# Building a minibinder interface on an Actinomycetes NUDIX hydrolase

The target is a NUDIX hydrolase from Actinomycetes.

Target sequence: MMILIAGPYRSGTGDDPELMAANLARLEEAAWPIFQAGHVPMIGEWVALPVLRGAGPERADEIFYPTARRLLQHCDAVLRLPGESTGADQDVKIAQERGIPVYYDLAEIPA

Starting binder sequence: SEEEAARALRLTYAFVRIGKRALARRRRGEDPSELVEKLRRIAKKLERFYADSPGLILTLKHVIRKASN

Structure prediction before any mutation:
Amino acid sequence: MMILIAGPYRSGTGDDPELMAANLARLEEAAWPIFQAGHVPMIGEWVALPVLRGAGPERADEIFYPTARRLLQHCDAVLRLPGESTGADQDVKIAQERGIPVYYDLAEIPA
Amino acid sequence: SEEEAARALRLTYAFVRIGKRALARRRRGEDPSELVEKLRRIAKKLERFYADSPGLILTLKHVIRKASN
């Protein structure tokens, strides 16, 4: 399966780069078990961040949300990590509307 | 630039779409070679733009490896 990892990145950080980097690291920590289970992890921030650097921080909503939505069109499931995140909540809603699984714990993901 | 970013996004979405097809062929015992070659070309084009996202590049290479086996 191709699995989108959705969770906090900017939420609750005040755009502090160290806090956002910590959130990205938590997303990335989930990627390794998914990889080991023979699935393909995807993180929207991996794709969106280089685009944002060229566009500027004020355009973040224009970049993060459409990027995750477009990637999600090709994903088979979502893993929702804990924490408040508007973007992650939208990813879950889209997944539910498309009838693909939403997992809330790595243990739920079939091998 | 915006043009480079737009191209990189289109290539990434194409990679994901073609990658799913290649993996599906592998699971069905069908020959994925044509699709795998497309994936390699796309991944090479993305390496420069996504140099700062090494997790993405490793994931793209992982897909190619899985489809190639």

Every structure and every outcome described here was computed from models of the interface, none was measured at the bench, and whether any of these designs really binds is unknown.

## Leu9Tyr + Lys66Thr

The predicted interface of Leu9Tyr + Lys66Thr is likely worse than that of the starting design, the first incumbent. In that design, Leu9 on helix 1 packs against target Val51, and the side chain of Lys66 on helix 3 hydrogen-bonds to the backbone of target Gly38. Neither replacement settles into a reliable modelled position. Tyrosine is bulkier and more polar than leucine, while threonine is much shorter than lysine, so both original contacts are plausibly hard to replace. The starting design remains the incumbent.

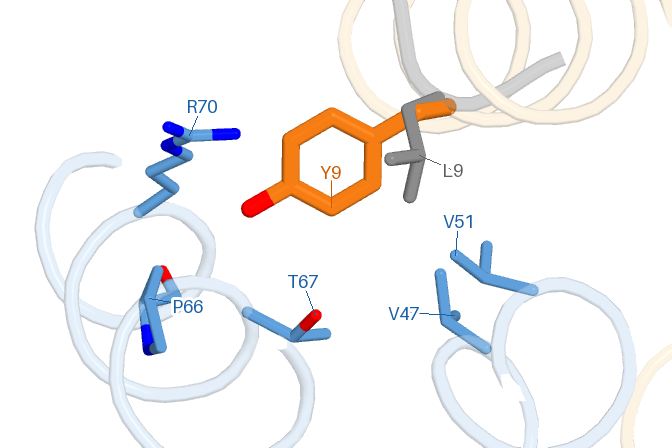
Close-up of Leu9Tyr, with the old side chain in gray, the new one in orange and target residues Val47, Val51, Pro66, Thr67 and Arg70 in blue. Throughout, dashed lines are the polar contacts of just the one model drawn; only those that persist from model to model count as bonds in the text.

## Arg17Glu + Asp52Tyr

When introduced into this binder, Arg17Glu + Asp52Tyr is predicted to impair binding to the target. Arg17, on helix 1, lies against target His74. Asp52, in the loop before helix 3, forms a salt bridge with target Arg53. The model places neither new side chain with confidence. Tyrosine has no negative charge to offer Arg53, which probably contributes to the loss, though the pair cannot show how much each edit matters. The incumbent is unchanged.

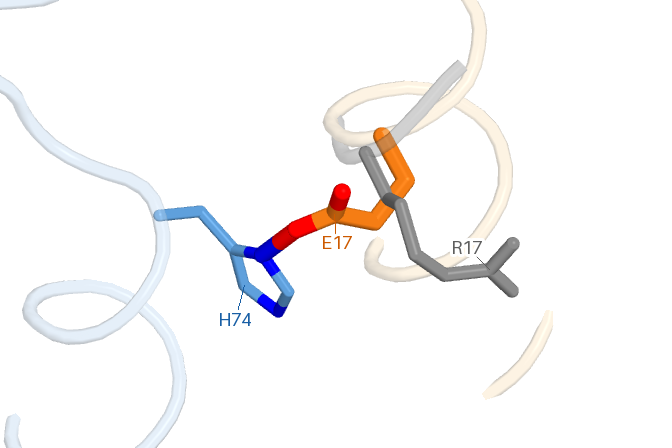
Close-up of Arg17Glu beside target residue His74.

## Tyr13Lys + Val16Ile

Once the Tyr13Lys + Val16Ile variant is adopted, the binder is predicted to bind the target more loosely. Both positions are on helix 1: Tyr13 packs against target Arg70 and Leu71, and Val16 against target Met2 and His74. Those contacts are no longer modelled dependably. Lysine brings a positive charge towards Arg70 and gives up an aromatic ring, a likely handicap. Isoleucine is a much milder change, but its share is not isolated. The starting design stays in place.

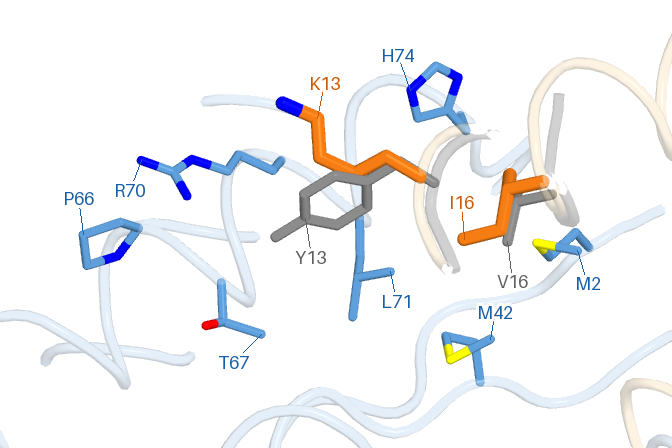
Close-up of Val16Ile and Tyr13Lys with target residues Met2, Met42, Pro66, Thr67, Arg70, Leu71 and His74.

## Tyr13Phe + Ser53Met

With Tyr13Phe + Ser53Met applied, binding to the target is presumably enhanced. Phe13 keeps the contacts with target Arg70 and Leu71 and adds His74. In the loop before helix 3, Ser53 had touched target Trp46 and used its side chain to hydrogen-bond to that residue's backbone. Met53 gives up the hydrogen bond but packs across Trp46, Leu49 and Pro50. The larger nonpolar surface is a reasonable explanation, although the two edits arrive together and neither can claim the gain. Both are carried forward in the new incumbent.

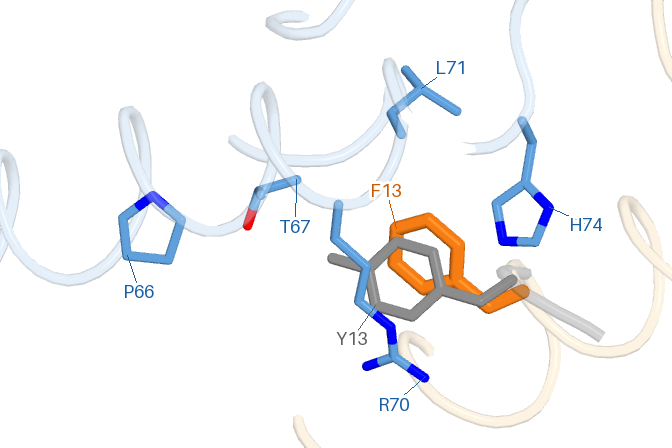
Close-up of Tyr13Phe with target residues Pro66, Thr67, Arg70, Leu71 and His74.

## Asp52Trp

In silico, Asp52Trp should lower affinity for the target. This single edit tests the loop position directly. Asp52 pairs its negative charge with target Arg53; Trp52 still packs on Arg53 and also reaches target Leu49 and Pro50, but the salt bridge is gone. More contact therefore accompanies a worse prediction, which suggests that charge pairing matters more here than added aromatic surface. Asp52 is retained, and the incumbent does not change.

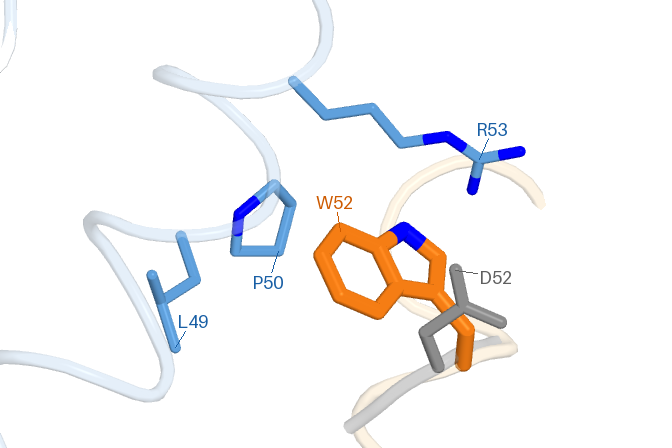
Close-up of Asp52Trp with target residues Leu49, Pro50 and Arg53.

## Ala5Glu + Phe13Tyr

The predicted interface of Ala5Glu + Phe13Tyr is likely about equal to that of the incumbent. Near the start of helix 1, Ala5 packs on target Val51; Glu5 keeps that contact and adds target Gly54. Tyr13 returns to packing on target Arg70 and Leu71, without the His74 contact made by Phe13. The small gain and small loss may offset each other, but the pair cannot prove it. Neither edit is carried forward.

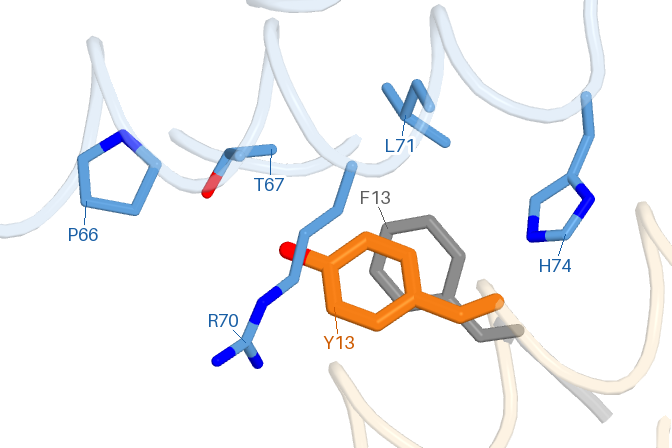
Close-up of Phe13Tyr with target residues Pro66, Thr67, Arg70, Leu71 and His74.

## Leu58Phe + His62Tyr

When introduced into this binder, Leu58Phe + His62Tyr is predicted to improve binding to the target. Both residues are on helix 3. Leu58 makes no steady contact with the target, whereas Phe58 packs on target Trp32 and Phe35. His62 already touches Phe35, and Tyr62 extends that contact to target Val40. Elsewhere, binder Lys20 gains contact with target Met2, while binder Thr59 loses target Pro41. Extra aromatic surface beside an aromatic patch is a likely source of the gain, shared between the edits. Both enter the new incumbent.

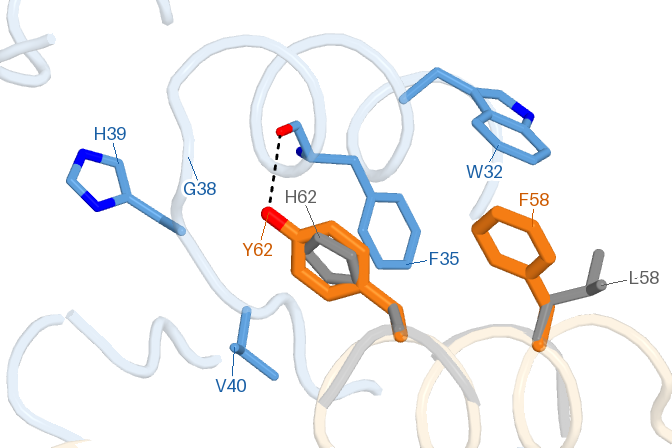
Close-up of His62Tyr and Leu58Phe with target residues Trp32, Phe35, Gly38, His39 and Val40.

## Leu9Ile

Once the Leu9Ile variant is adopted, the binder is predicted to bind the target about as before. Ile9 keeps the helix 1 contact with target Val51. Binder Leu56, on helix 3, loses its contact with target Val47, with no clear overall cost. Leucine and isoleucine are similar in size and both nonpolar, which fits the near-neutral result. Leu9 is kept, and the incumbent stands.

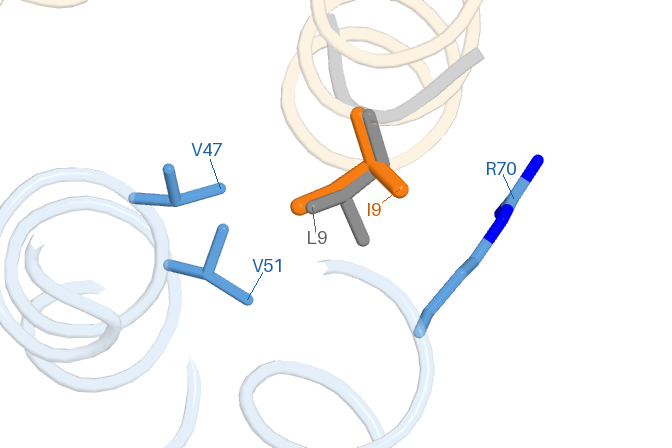
Close-up of Leu9Ile with target residues Val47, Val51 and Arg70.

## Asp52Glu + Leu56Trp

With Asp52Glu + Leu56Trp applied, binding to the target is presumably enhanced. In the loop, Glu52 preserves the negative charge and the salt bridge with target Arg53. On helix 3, Leu56 packs on target Trp46 and Val47; Trp56 holds both and adds target Met42. Binder Val16 loses its contact with target Met2. The broader surface of tryptophan probably helps, but the glutamate edit was not tested separately. The new incumbent carries both.

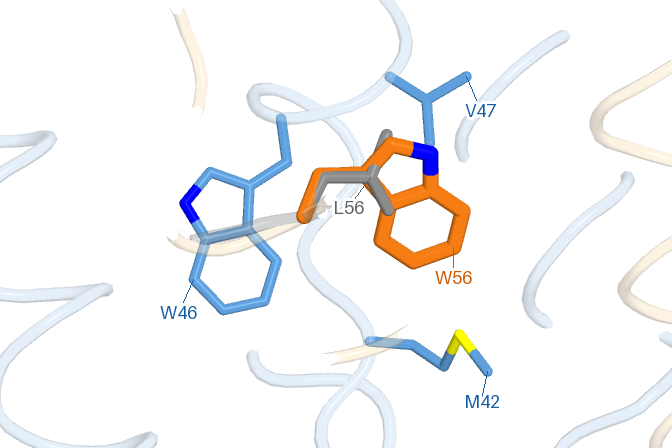
Close-up of Leu56Trp with target residues Met42, Trp46 and Val47.

## Phe13Glu + Tyr62Trp

In silico, Phe13Glu + Tyr62Trp should lower affinity for the target by a large margin. On helix 1, Phe13 packs on target Thr67, Arg70 and Leu71. Glu13 gains a salt bridge with Arg70 and a hydrogen bond to His74, but loses Thr67 and Leu71. On helix 3, Trp62 retains Tyr62's contacts with target Phe35 and Val40 and adds Gly38 and His39. The new polar contacts may not repay the lost nonpolar packing at position 13, though Trp62 could also contribute to the drop. The incumbent is kept.

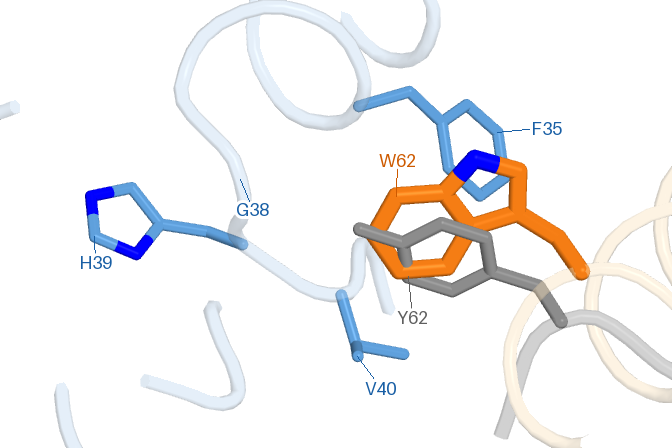
Close-up of Tyr62Trp with target residues Phe35, Gly38, His39 and Val40.

## Lys20Ile + Thr59Ile

The predicted interface of Lys20Ile + Thr59Ile is likely far worse than that of the incumbent. On helix 1, Lys20 packs on target Met2 and His74, forms a salt bridge with target Asp76 and hydrogen-bonds through its side chain to the backbone of His74. On helix 3, Thr59 packs on target Phe35. Neither isoleucine has a dependable modelled placement. Isoleucine cannot replace lysine's charge or hydrogen bond, a likely part of the damage, but Thr59Ile is not separated from it. Neither edit is adopted.

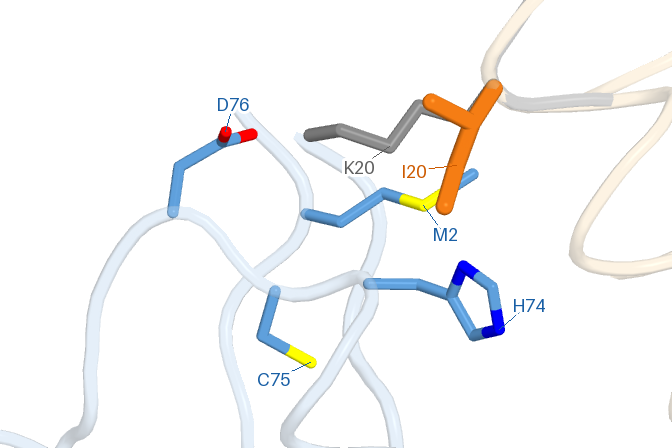
Close-up of Lys20Ile, laid onto the earlier design's pose, with target residues Met2, His74, Cys75 and Asp76.

## Val16Leu + Met53Ser

When introduced into this binder, Val16Leu + Met53Ser is predicted to impair binding to the target. Leu16 keeps Val16's contact with target His74 and adds Met42. In the loop, Ser53 recovers the hydrogen bond to the backbone of target Trp46 but gives up Met53's packing on Trp46, Leu49 and Pro50. Binder Thr12 also loses target Val47, and binder Arg17 comes close to the like-charged target Arg70. Lost nonpolar packing at position 53 is a plausible cause, not an isolated one. The incumbent remains.

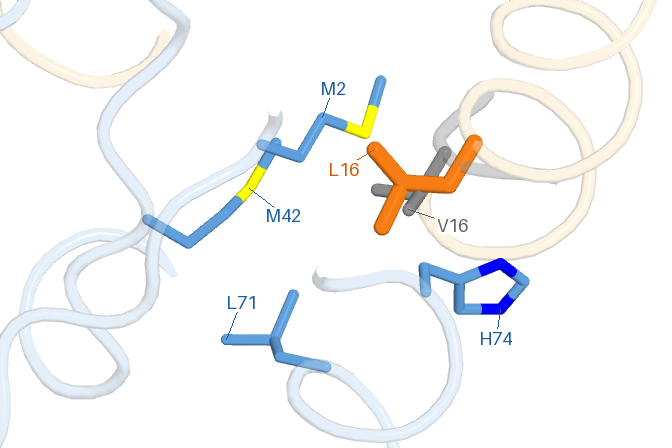
Close-up of Val16Leu with target residues Met2, Met42, Leu71 and His74.

## Ala5Leu

Once the Ala5Leu variant is adopted, the binder is predicted to bind the target more tightly. This edit stands alone, so the predicted gain belongs to it. On helix 1, Ala5 packs on target Val51; Leu5 instead packs on target Gly54 and Ala55. Leucine's larger nonpolar side chain probably makes better use of this small, uncharged surface. Leu5 joins the new incumbent.

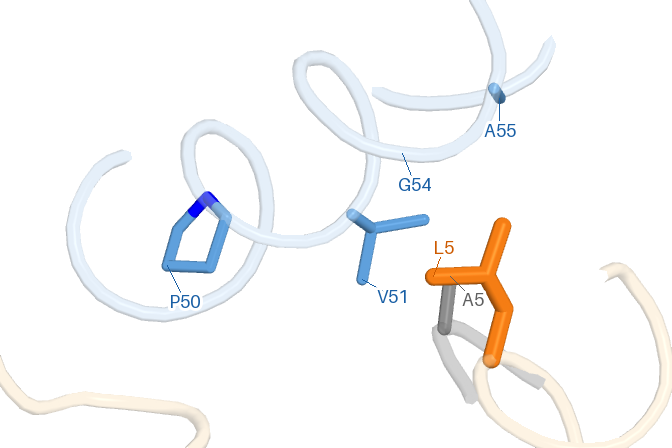
Close-up of Ala5Leu with target residues Pro50, Val51, Gly54 and Ala55.

## Gly55Asp

With Gly55Asp applied, binding to the target is presumably reduced, and by a large margin. Gly55, on helix 3, makes only marginal contact with target Trp46, and Asp55 has no reliable modelled position. Aspartate adds both bulk and charge where glycine had no side chain, which may disturb the close approach. The few contacts alone do not explain so large a drop. Gly55 stays, as does the incumbent.

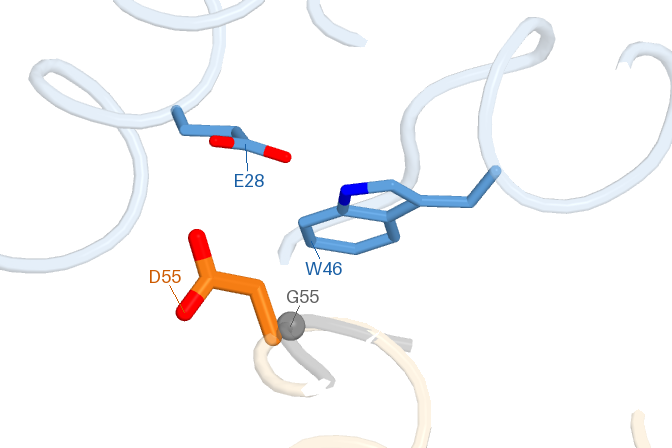
Close-up of Gly55Asp with target residues Glu28 and Trp46.

## Phe13Asn

In silico, Phe13Asn should lower affinity for the target substantially. Here position 13 on helix 1 is tested alone. Phe13 packs on target Arg70 and Leu71, but no trustworthy placement emerges for Asn13. Asparagine is smaller, polar and lacks an aromatic ring, so it is probably a poor substitute for that packing. The incumbent keeps Phe13.

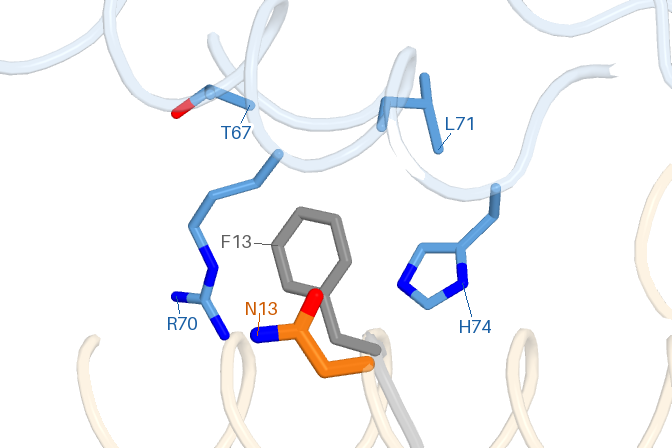
Close-up of Phe13Asn, laid onto the earlier design's pose, with target residues Thr67, Arg70, Leu71 and His74.

## Phe13Tyr + Thr59Leu

The predicted interface of Phe13Tyr + Thr59Leu is likely far worse than that of the incumbent. Phe13 packs on target Arg70 and Leu71, while Thr59 on helix 3 packs on target Phe35 and Trp46. Neither new residue is positioned convincingly. Because Phe13Tyr was nearly neutral when paired with Ala5Glu in an earlier incumbent, the bulkier Leu59 is the likelier problem, though this is only an inference across different backgrounds. Both edits are dropped.

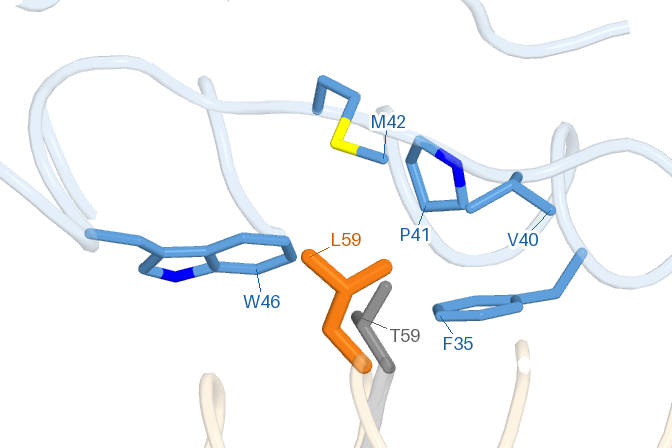
Close-up of Thr59Leu, laid onto the earlier design's pose, with target residues Phe35, Val40, Pro41, Met42 and Trp46.

## Val16Leu + Met53Phe

When introduced into this binder, Val16Leu + Met53Phe is predicted to impair binding to the target. Leu16 again keeps target His74 and adds Met42, while Phe53 packs on the same target residues as Met53: Trp46, Leu49 and Pro50. Binder Phe13 gains His74. Against this, binder Glu2 loses its salt bridge with target Arg59, and Thr59 loses Trp46. Those losses may outweigh the gains, but the contacts do not reveal which edit is responsible. The incumbent is unchanged.

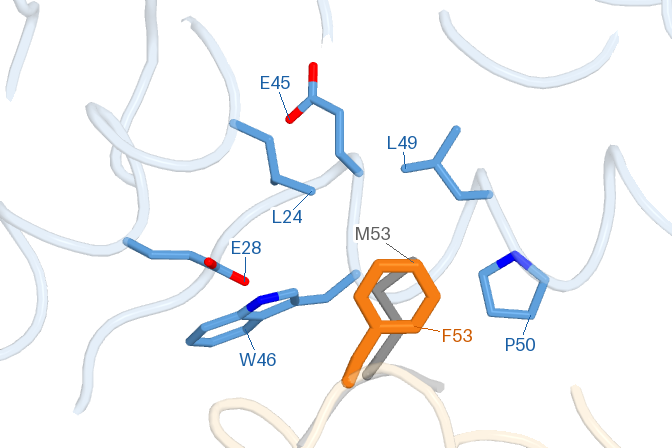
Close-up of Met53Phe with target residues Leu24, Glu28, Glu45, Trp46, Leu49 and Pro50.

## Phe13Leu + Tyr62Phe

Once the Phe13Leu + Tyr62Phe variant is adopted, the binder is predicted to bind the target far more loosely. Leu13 still packs on target Arg70 but loses Leu71. Phe62 holds on to target Phe35 and Val40. Binder Leu5 gains Val51 and Tyr50 gains a side-chain hydrogen bond to the backbone of Val47, while Leu9 loses Val51. Losing the aromatic ring at position 13 may hurt, but these mixed contacts do not fully explain the size of the drop. Neither edit is kept.

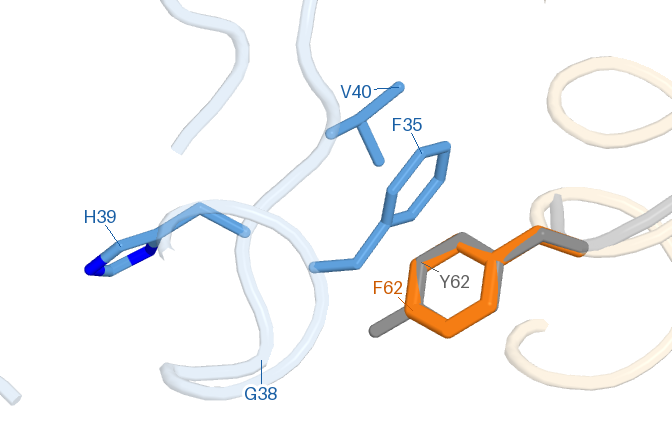
Close-up of Tyr62Phe with target residues Phe35, Gly38, His39 and Val40.

## The overall best design

The best design is the incumbent established by Ala5Leu. It also carries Tyr13Phe, Asp52Glu, Ser53Met, Leu56Trp, Leu58Phe and His62Tyr, and is predicted to bind far better than the starting design.

Final binder sequence: SEEELARALRLTFAFVRIGKRALARRRRGEDPSELVEKLRRIAKKLERFYAEMPGWIFTLKYVIRKASN

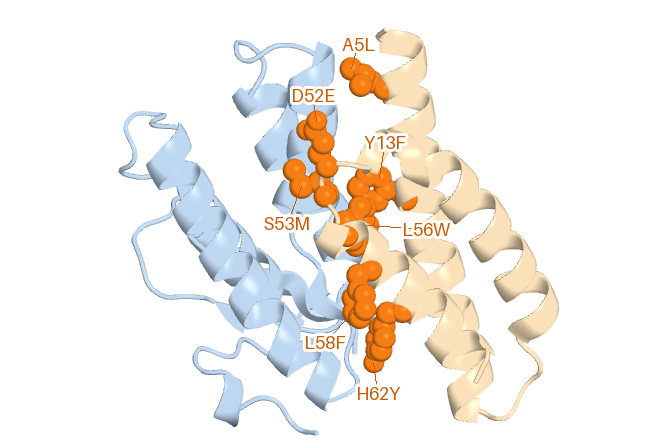
The whole final complex, with the target in pale blue, the binder in pale orange and the side chains that differ from the start as orange spheres.

## What this target wants from a binder

The predictions favor a largely nonpolar interface with charges placed at specific partners. On helix 1, position 5 favors leucine against target Gly54 and Ala55, and position 9 accepts leucine or isoleucine against Val51. Position 13 favors an aromatic residue beside Arg70 and Leu71. Asparagine there is clearly unfavorable on its own; lysine, glutamate and leucine also appear in losing pairs. Tyrosine may be tolerated, but its results depend on its partner edit.

On helix 3, the favored design uses Trp56 against Met42, Trp46 and Val47, Phe58 against Trp32 and Phe35, and Tyr62 against Phe35 and Val40. These choices come from winning pairs, so their separate values remain uncertain. Further aromatic bulk is not automatically better: Trp62 appears in a large loss. Nor is added nonpolar bulk at Thr59 encouraged, since isoleucine and leucine both appear in large losses. Gly55 is best left without a side chain, at least in preference to aspartate.

In the loop, an acidic residue at position 52 suits Arg53, and tryptophan alone is predicted to be worse despite touching more of the target. Met53 is the favored neighbor, packing on Trp46, Leu49 and Pro50, though its effect is never isolated.

At the edges, it is prudent to keep Lys20 near Asp76 and His74, Lys66 near Gly38, and Glu2 near Arg59. Val16 and Arg17 also merit caution, because every edit tried at either position belongs to a losing pair. The broad lesson is to match each patch: nonpolar surface where the target is nonpolar, opposite charge where a charged partner is available, and little added bulk where the fit already appears close.